Client: The feature that stands out on this target's surface is an exposed arginine, with a second one close by. The target is a Ricin B lectin domain-containing protein from Sordariomyceta, and its sequence may be one domain of the whole. The binder is an 85-residue helical miniprotein. How do they meet?

Target sequence: MSDYTGPGVYEISPANALGKRVSAWGGATTSGTAVKLYSPAQAENLIWEIVAAGGERGDPETGNRQYHIIGVQSGLLLCAAQDGTDTDVTLSTRSVRHGSSRWEIIPAKNGYYQFASALNRNKWLAVRGQLNADGTPLMTYAKTDAPHFQFKLSKPNF
Starting binder sequence: LSEVFKSEEELDAYVNRKAEEILASGIPPREKALLMALLVEAVSYAEERGDFELLVEALEEIGRAIRRGEPARSVIRRYQAKVEQ

Consultant: That arginine is the target's Arg97. In the starting model, the binder's Glu8 and Asp12 on helix 1 and Glu47 on helix 2 all form salt bridges with it, and Glu47 also reaches the target's Arg102. Away from this charged corner, the binder's Leu23, Met36 and Val40 lie on a greasier patch that includes the target's Val51, Gly75 and Leu76. The binding effects discussed here, like the structures, are computed predictions and not measurements.

Client: Trial 1 combines A33S+E41T, both on helix 2. What do the old residues do?

Consultant: The binder's Ala33 rests against the target's Val72, while Glu41 makes only slight contact with the target's Val51. The pair ranks better than the starting design and becomes the reference. Ser33 keeps its place on Val72 and adds a hydrogen bond to that residue's backbone; Thr41 touches Val51 as lightly as Glu41 did. The added polar contact may help, but the two replacements are not tested apart.

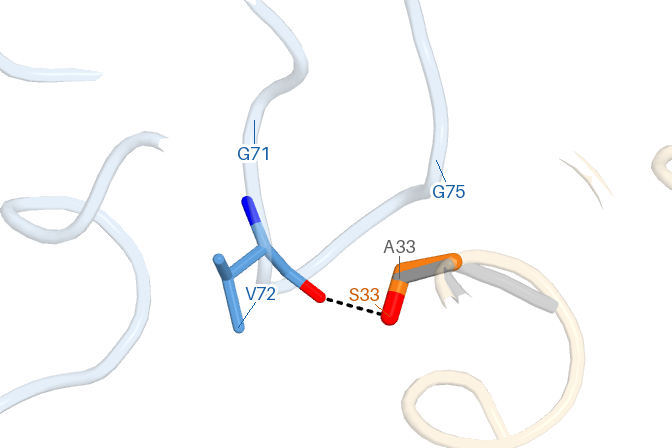
Close-up of A33S from trial 1, with the old side chain in gray, the new one in orange and the target's Gly71, Val72 and Gly75 in blue. Only one of the repeated predictions is pictured each time, with dashes for its possible hydrogen bonds; a bond that most other predictions lack is treated as absent in the text.

Client: Trial 2 is T41S+E47R. Position 41 sits at the edge, but Glu47 holds both target arginines. What follows?

Consultant: This variant ranks far lower, so the reference stays. The model no longer places the binder dependably, which leaves no new contacts to interpret. A likely factor is charge: Arg47 would bring a positive group towards two others. Still, the replacements come as a pair, and the cause isn't isolated.

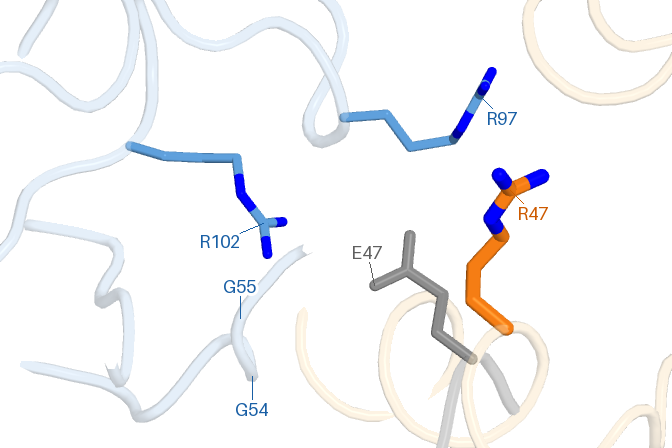
Close-up of E47R from trial 2, with the target's Gly54, Gly55, Arg97 and Arg102.

Client: Trial 3 is M36I on helix 2, where Met36 lies against the target's Gly75. Does the side chain's shape matter?

Consultant: Hardly, by this prediction: the variant ranks about level with the reference, which is retained. Ile36 still covers Gly75. Nearby, the binder's Val40 gains the target's Val96 while Leu23 gives up Leu76. Both side chains are hydrophobic and of similar size, which probably explains the small effect.

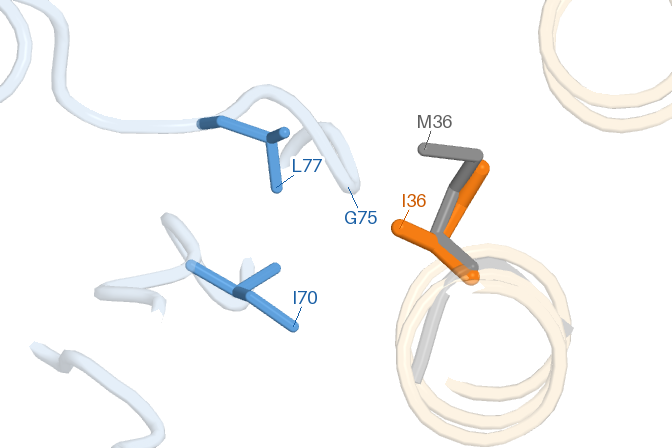
Close-up of M36I from trial 3, with the target's Ile70, Gly75 and Leu77.

Client: Trial 4 joins L11E on helix 1 with R30K on helix 2. In the reference, Leu11 lies along the target's Arg97 and Arg30 rests on the target's Val72. Could another acid near Arg97 pay off?

Consultant: It ranks far worse, and the reference is unchanged. Glu11 does form a salt bridge with Arg97, yet the binder's Val15 loses the target's Val96 and Val43 loses Arg97. Lys30 has only faint contact with the target's Glu44 and Val72. Perhaps the new charge pair doesn't repay the lost hydrophobic contact, though the trial can't separate Glu11 from Lys30.

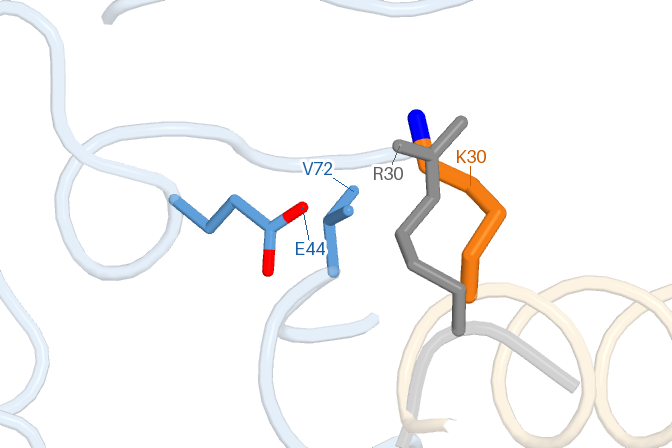
Close-up of R30K from trial 4, with the target's Glu44 and Val72.

Client: Trial 5 is V40A, in the middle of helix 2. Val40 covers the target's Val51 and His68. What happens with a smaller residue?

Consultant: The design ranks worse, so Val40 remains in the reference. Ala40 only grazes the target's His68 and Val96, and the binder's Val15 lets go of Val96 too. Alanine is probably too small to fill the space valine occupies.

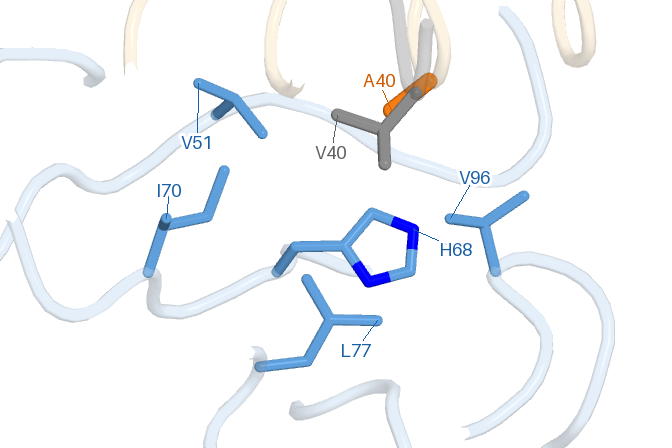
Close-up of V40A from trial 5, with the target's Val51, His68, Ile70, Leu77 and Val96.

Client: Trial 6 pairs A37L+E47T. Ala37 makes light contact with the target's Glu49, Val51 and Ile70, and Glu47 bridges the two arginines. Does the larger leucine compensate for the lost charge?

Consultant: Not in the prediction, which ranks the pair far lower and leaves the reference in place. Once again the binder has no reliable modelled position, so its contacts can't be read. Threonine carries no charge to offer Arg97 and Arg102, a plausible reason, but Leu37 may contribute as well.

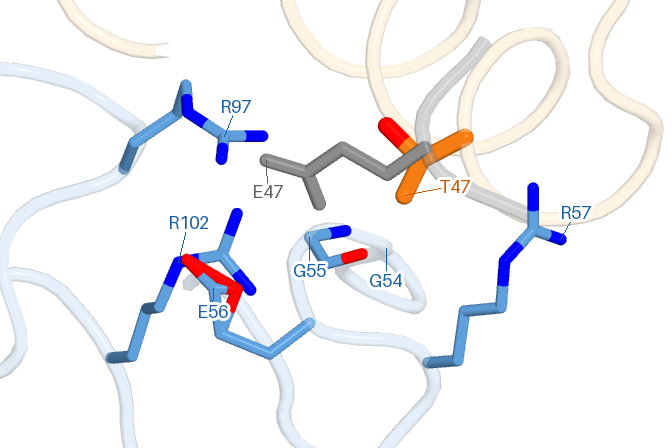
Close-up of E47T from trial 6, with the target's Gly54, Gly55, Glu56, Arg57, Arg97 and Arg102.

Client: Trial 7 is S44A on helix 2. Ser44 touches the target's Ala53 and hydrogen-bonds to the backbone of Gly54. Is that bond important?

Consultant: Its loss makes little difference here: the variant ranks about equal, and the reference keeps Ser44. Ala44 still rests on Ala53 without the hydrogen bond. The retained contact may be enough at this spot.

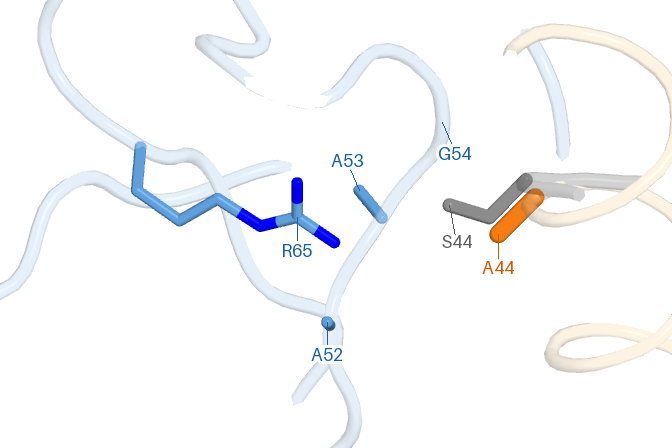
Close-up of S44A from trial 7, with the target's Ala52, Ala53, Gly54 and Arg65.

Client: Trial 8 is M36E+E47W. It places an acid where Met36 covers Gly75, and an aromatic ring where Glu47 pairs with the arginines. How does it fare?

Consultant: Far worse in rank, with no change to the reference. The model gives no trustworthy arrangement of the two proteins. Trp47 lacks the negative charge that suits two arginines, and Glu36 puts charge in a largely hydrophobic area; either or both could be responsible.

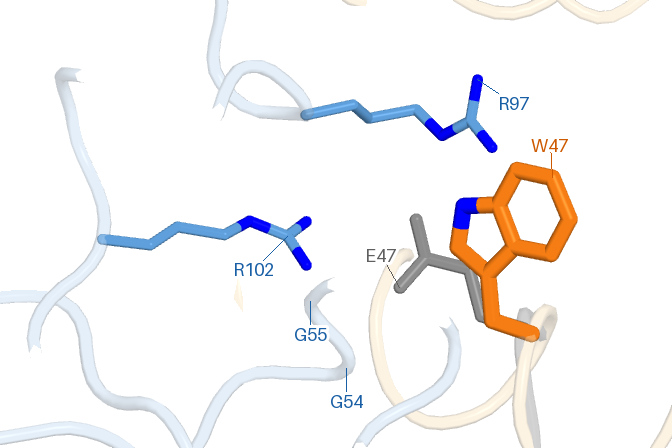
Close-up of E47W from trial 8, with the variant laid onto the earlier design's pose and the target's Gly54, Gly55, Arg97 and Arg102 shown.

Client: Trial 9 is D12E+T41W. Asp12, on helix 1, forms a salt bridge with Arg97, and Thr41 has its slight contact with Val51. Glutamate keeps the charge, so is it equivalent?

Consultant: The pair ranks far below the reference, which carries on. Glu12 hydrogen-bonds to the target's Ser95 and touches Arg97, but the salt bridge is gone. Trp41 finds no stable partner on the target, even as the binder's Asn16 gains Ser95 and Val40 gains Val96. Glutamate's extra length may misplace its charge, although bulky Trp41 clouds the comparison.

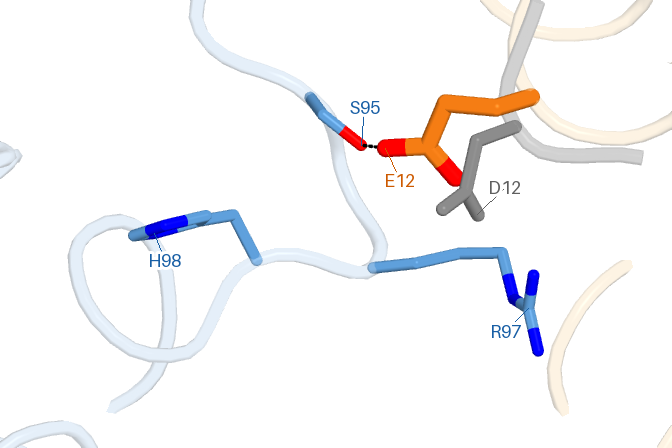
Close-up of D12E from trial 9, with the target's Ser95, Arg97 and His98.

Client: Trial 10 tests position 12 alone, with D12Q replacing the Arg97 salt bridge by a neutral side chain. Does contact suffice?

Consultant: No; it ranks far lower, and Asp12 stays in the reference. Gln12 touches the target's Ser95 and Arg97, while the binder's Val43 loses Arg97 and Ser44 loses Ala53. The missing negative charge is the likeliest reason, since glutamine still reaches the arginine.

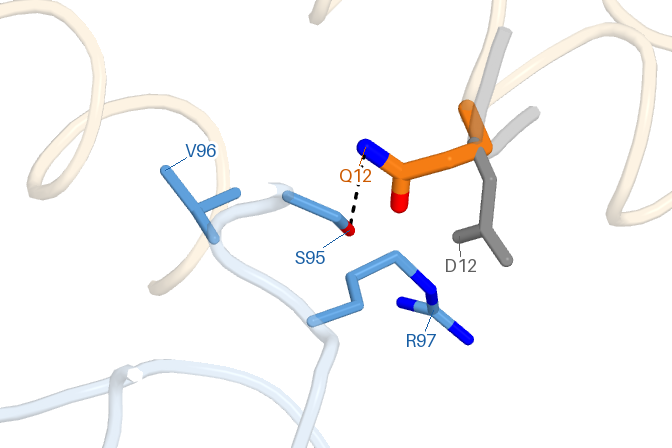
Close-up of D12Q from trial 10, with the target's Ser95, Val96 and Arg97.

Client: Trial 11 brings S44P+E47D. Ser44 has its contacts with Ala53 and Gly54, and Glu47 has both arginines. Aspartate is at least acidic. Is that sufficient?

Consultant: The combination ranks far worse, leaving the reference alone. Pro44 touches Ala53 and Gly54 but loses the hydrogen bond, while Asp47 keeps the salt bridge with Arg97 and loses the one with Arg102. Aspartate's shorter side chain may account for that lost partner; how much Pro44 adds to the drop is unresolved.

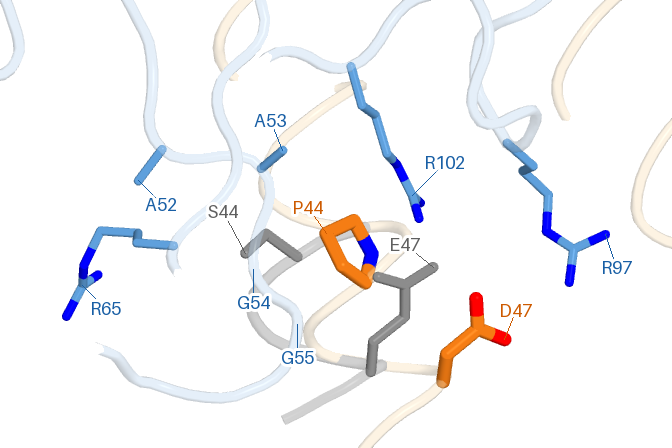
Close-up of S44P+E47D from trial 11, with the target's Ala52, Ala53, Gly54, Gly55, Arg65, Arg97 and Arg102.

Client: Trial 12 is E47H by itself, so position 47 can be judged without a companion. What becomes of the two salt bridges?

Consultant: Both disappear, and the variant ranks far lower than the reference, which stands. His47 touches the target's Gly55 and Arg97 and hydrogen-bonds to Arg97. On helix 1, Asp12 trades its Arg97 salt bridge for a hydrogen bond to Ser95, and Leu11 loses Arg97. Histidine probably fails to supply the negative charge that this corner favors.

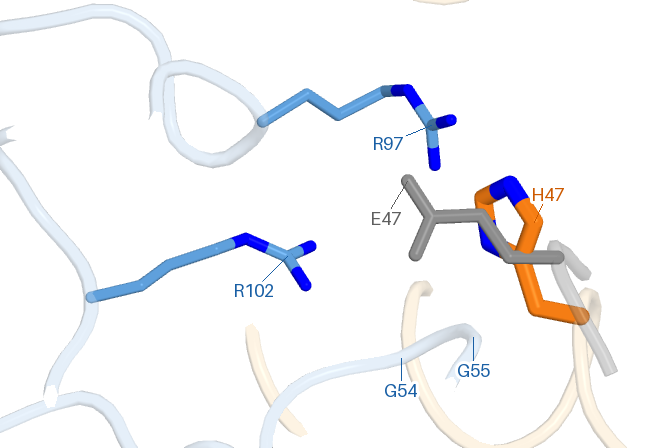
Close-up of E47H from trial 12, with the target's Gly54, Gly55, Arg97 and Arg102.

Client: Trial 13 is E8M, near the start of helix 1. Glu8 is another salt-bridge partner of Arg97. Is it as sensitive?

Consultant: The variant ranks worse, though the drop is smaller than for D12Q or E47H, and the reference keeps Glu8. Met8 still lies against Arg97, and the binder's Val40 gains Val96. Losing a charge pair with the arginine is the probable cost.

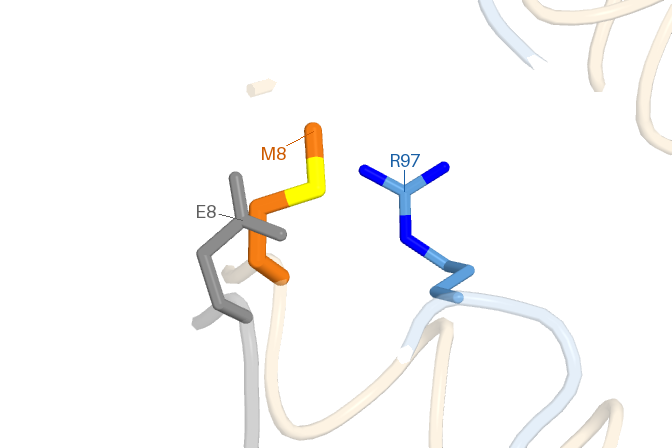
Close-up of E8M from trial 13, with the target's Arg97.

Client: Trial 14 is L23V, late in helix 1. Leu23 covers the target's Gly75, Leu76 and Thr93. Does trimming it leave a gap?

Consultant: The prediction goes the other way: this one ranks far better and becomes the new reference. Val23 keeps Leu76 and Thr93 but gives up Gly75. Around it, the binder's Ala19 reaches Thr93, Glu20 hydrogen-bonds to Thr93, and Pro29 meets the target's Glu44. The smaller side chain may let its neighbors settle closer, but the contacts don't fully explain so large a gain.

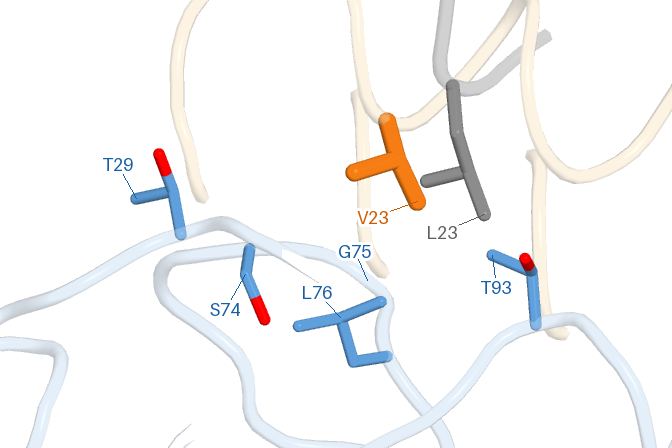
Close-up of L23V from trial 14, with the target's Thr29, Ser74, Gly75, Leu76 and Thr93.

Client: Trial 15 is L11A, made on the reference that now carries Val23. Leu11 lies against Arg97. What does alanine do there?

Consultant: It ranks better again and replaces the reference. Ala11 has only slight contact with Arg97, but the binder's Val15 now touches that arginine, Asn16 hydrogen-bonds to the backbone of Val96, and Val23 recovers Gly75. In exchange, Arg30 loses Val72 and Leu39 loses Val96. A smaller residue at 11 possibly makes room for these neighbors.

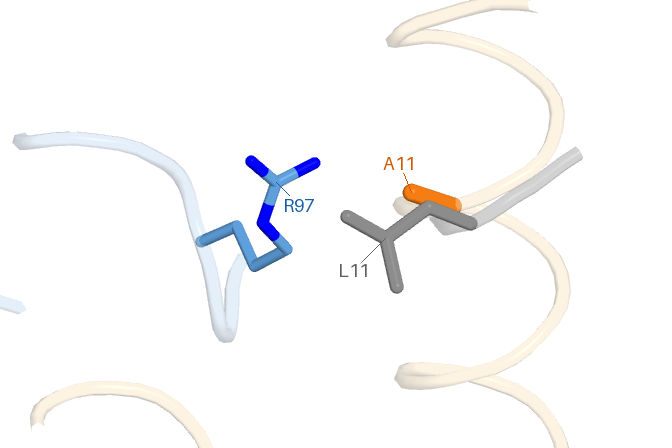
Close-up of L11A from trial 15, with the target's Arg97.

Client: Which design stands at the end?

Consultant: The overall best is the trial 15 design, carrying L11A, L23V, A33S and E41T. It ranks far better than the starting design, and its interface is predicted with confidence.

Final binder sequence: LSEVFKSEEEADAYVNRKAEEIVASGIPPREKSLLMALLVTAVSYAEERGDFELLVEALEEIGRAIRRGEPARSVIRRYQAKVEQ

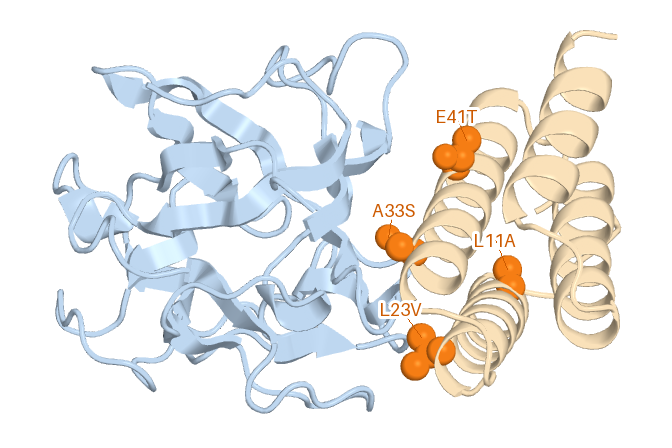
The whole final complex, with the target in pale blue, the binder in pale orange and the side chains that differ from the start as orange spheres.

Client: So what does this target want from a binder?

Consultant: The predictions favor negative charge facing Arg97 and Arg102. On the binder, that means aspartate at 12, glutamate at 47 and, with a smaller penalty when lost, glutamate at 8. Every replacement tried at 47 ranks far lower, though only histidine is tested alone. Acid isn't welcome everywhere: L11E+R30K also ranks far lower, while alanine at 11 ranks better.

Along the greasier patch, the predictions favor valine at 40 over alanine, and valine at 23 over leucine. Position 36 accepts methionine or isoleucine; glutamate there is a doubtful choice, tested only beside E47W. Serine at 33 looks favorable, but it arrives with Thr41. Position 44 tolerates serine or alanine, while proline is unproven because it comes with E47D. The pattern to avoid is a neutral or positive side chain where an acid meets the arginines, and bigger isn't automatically better beside them.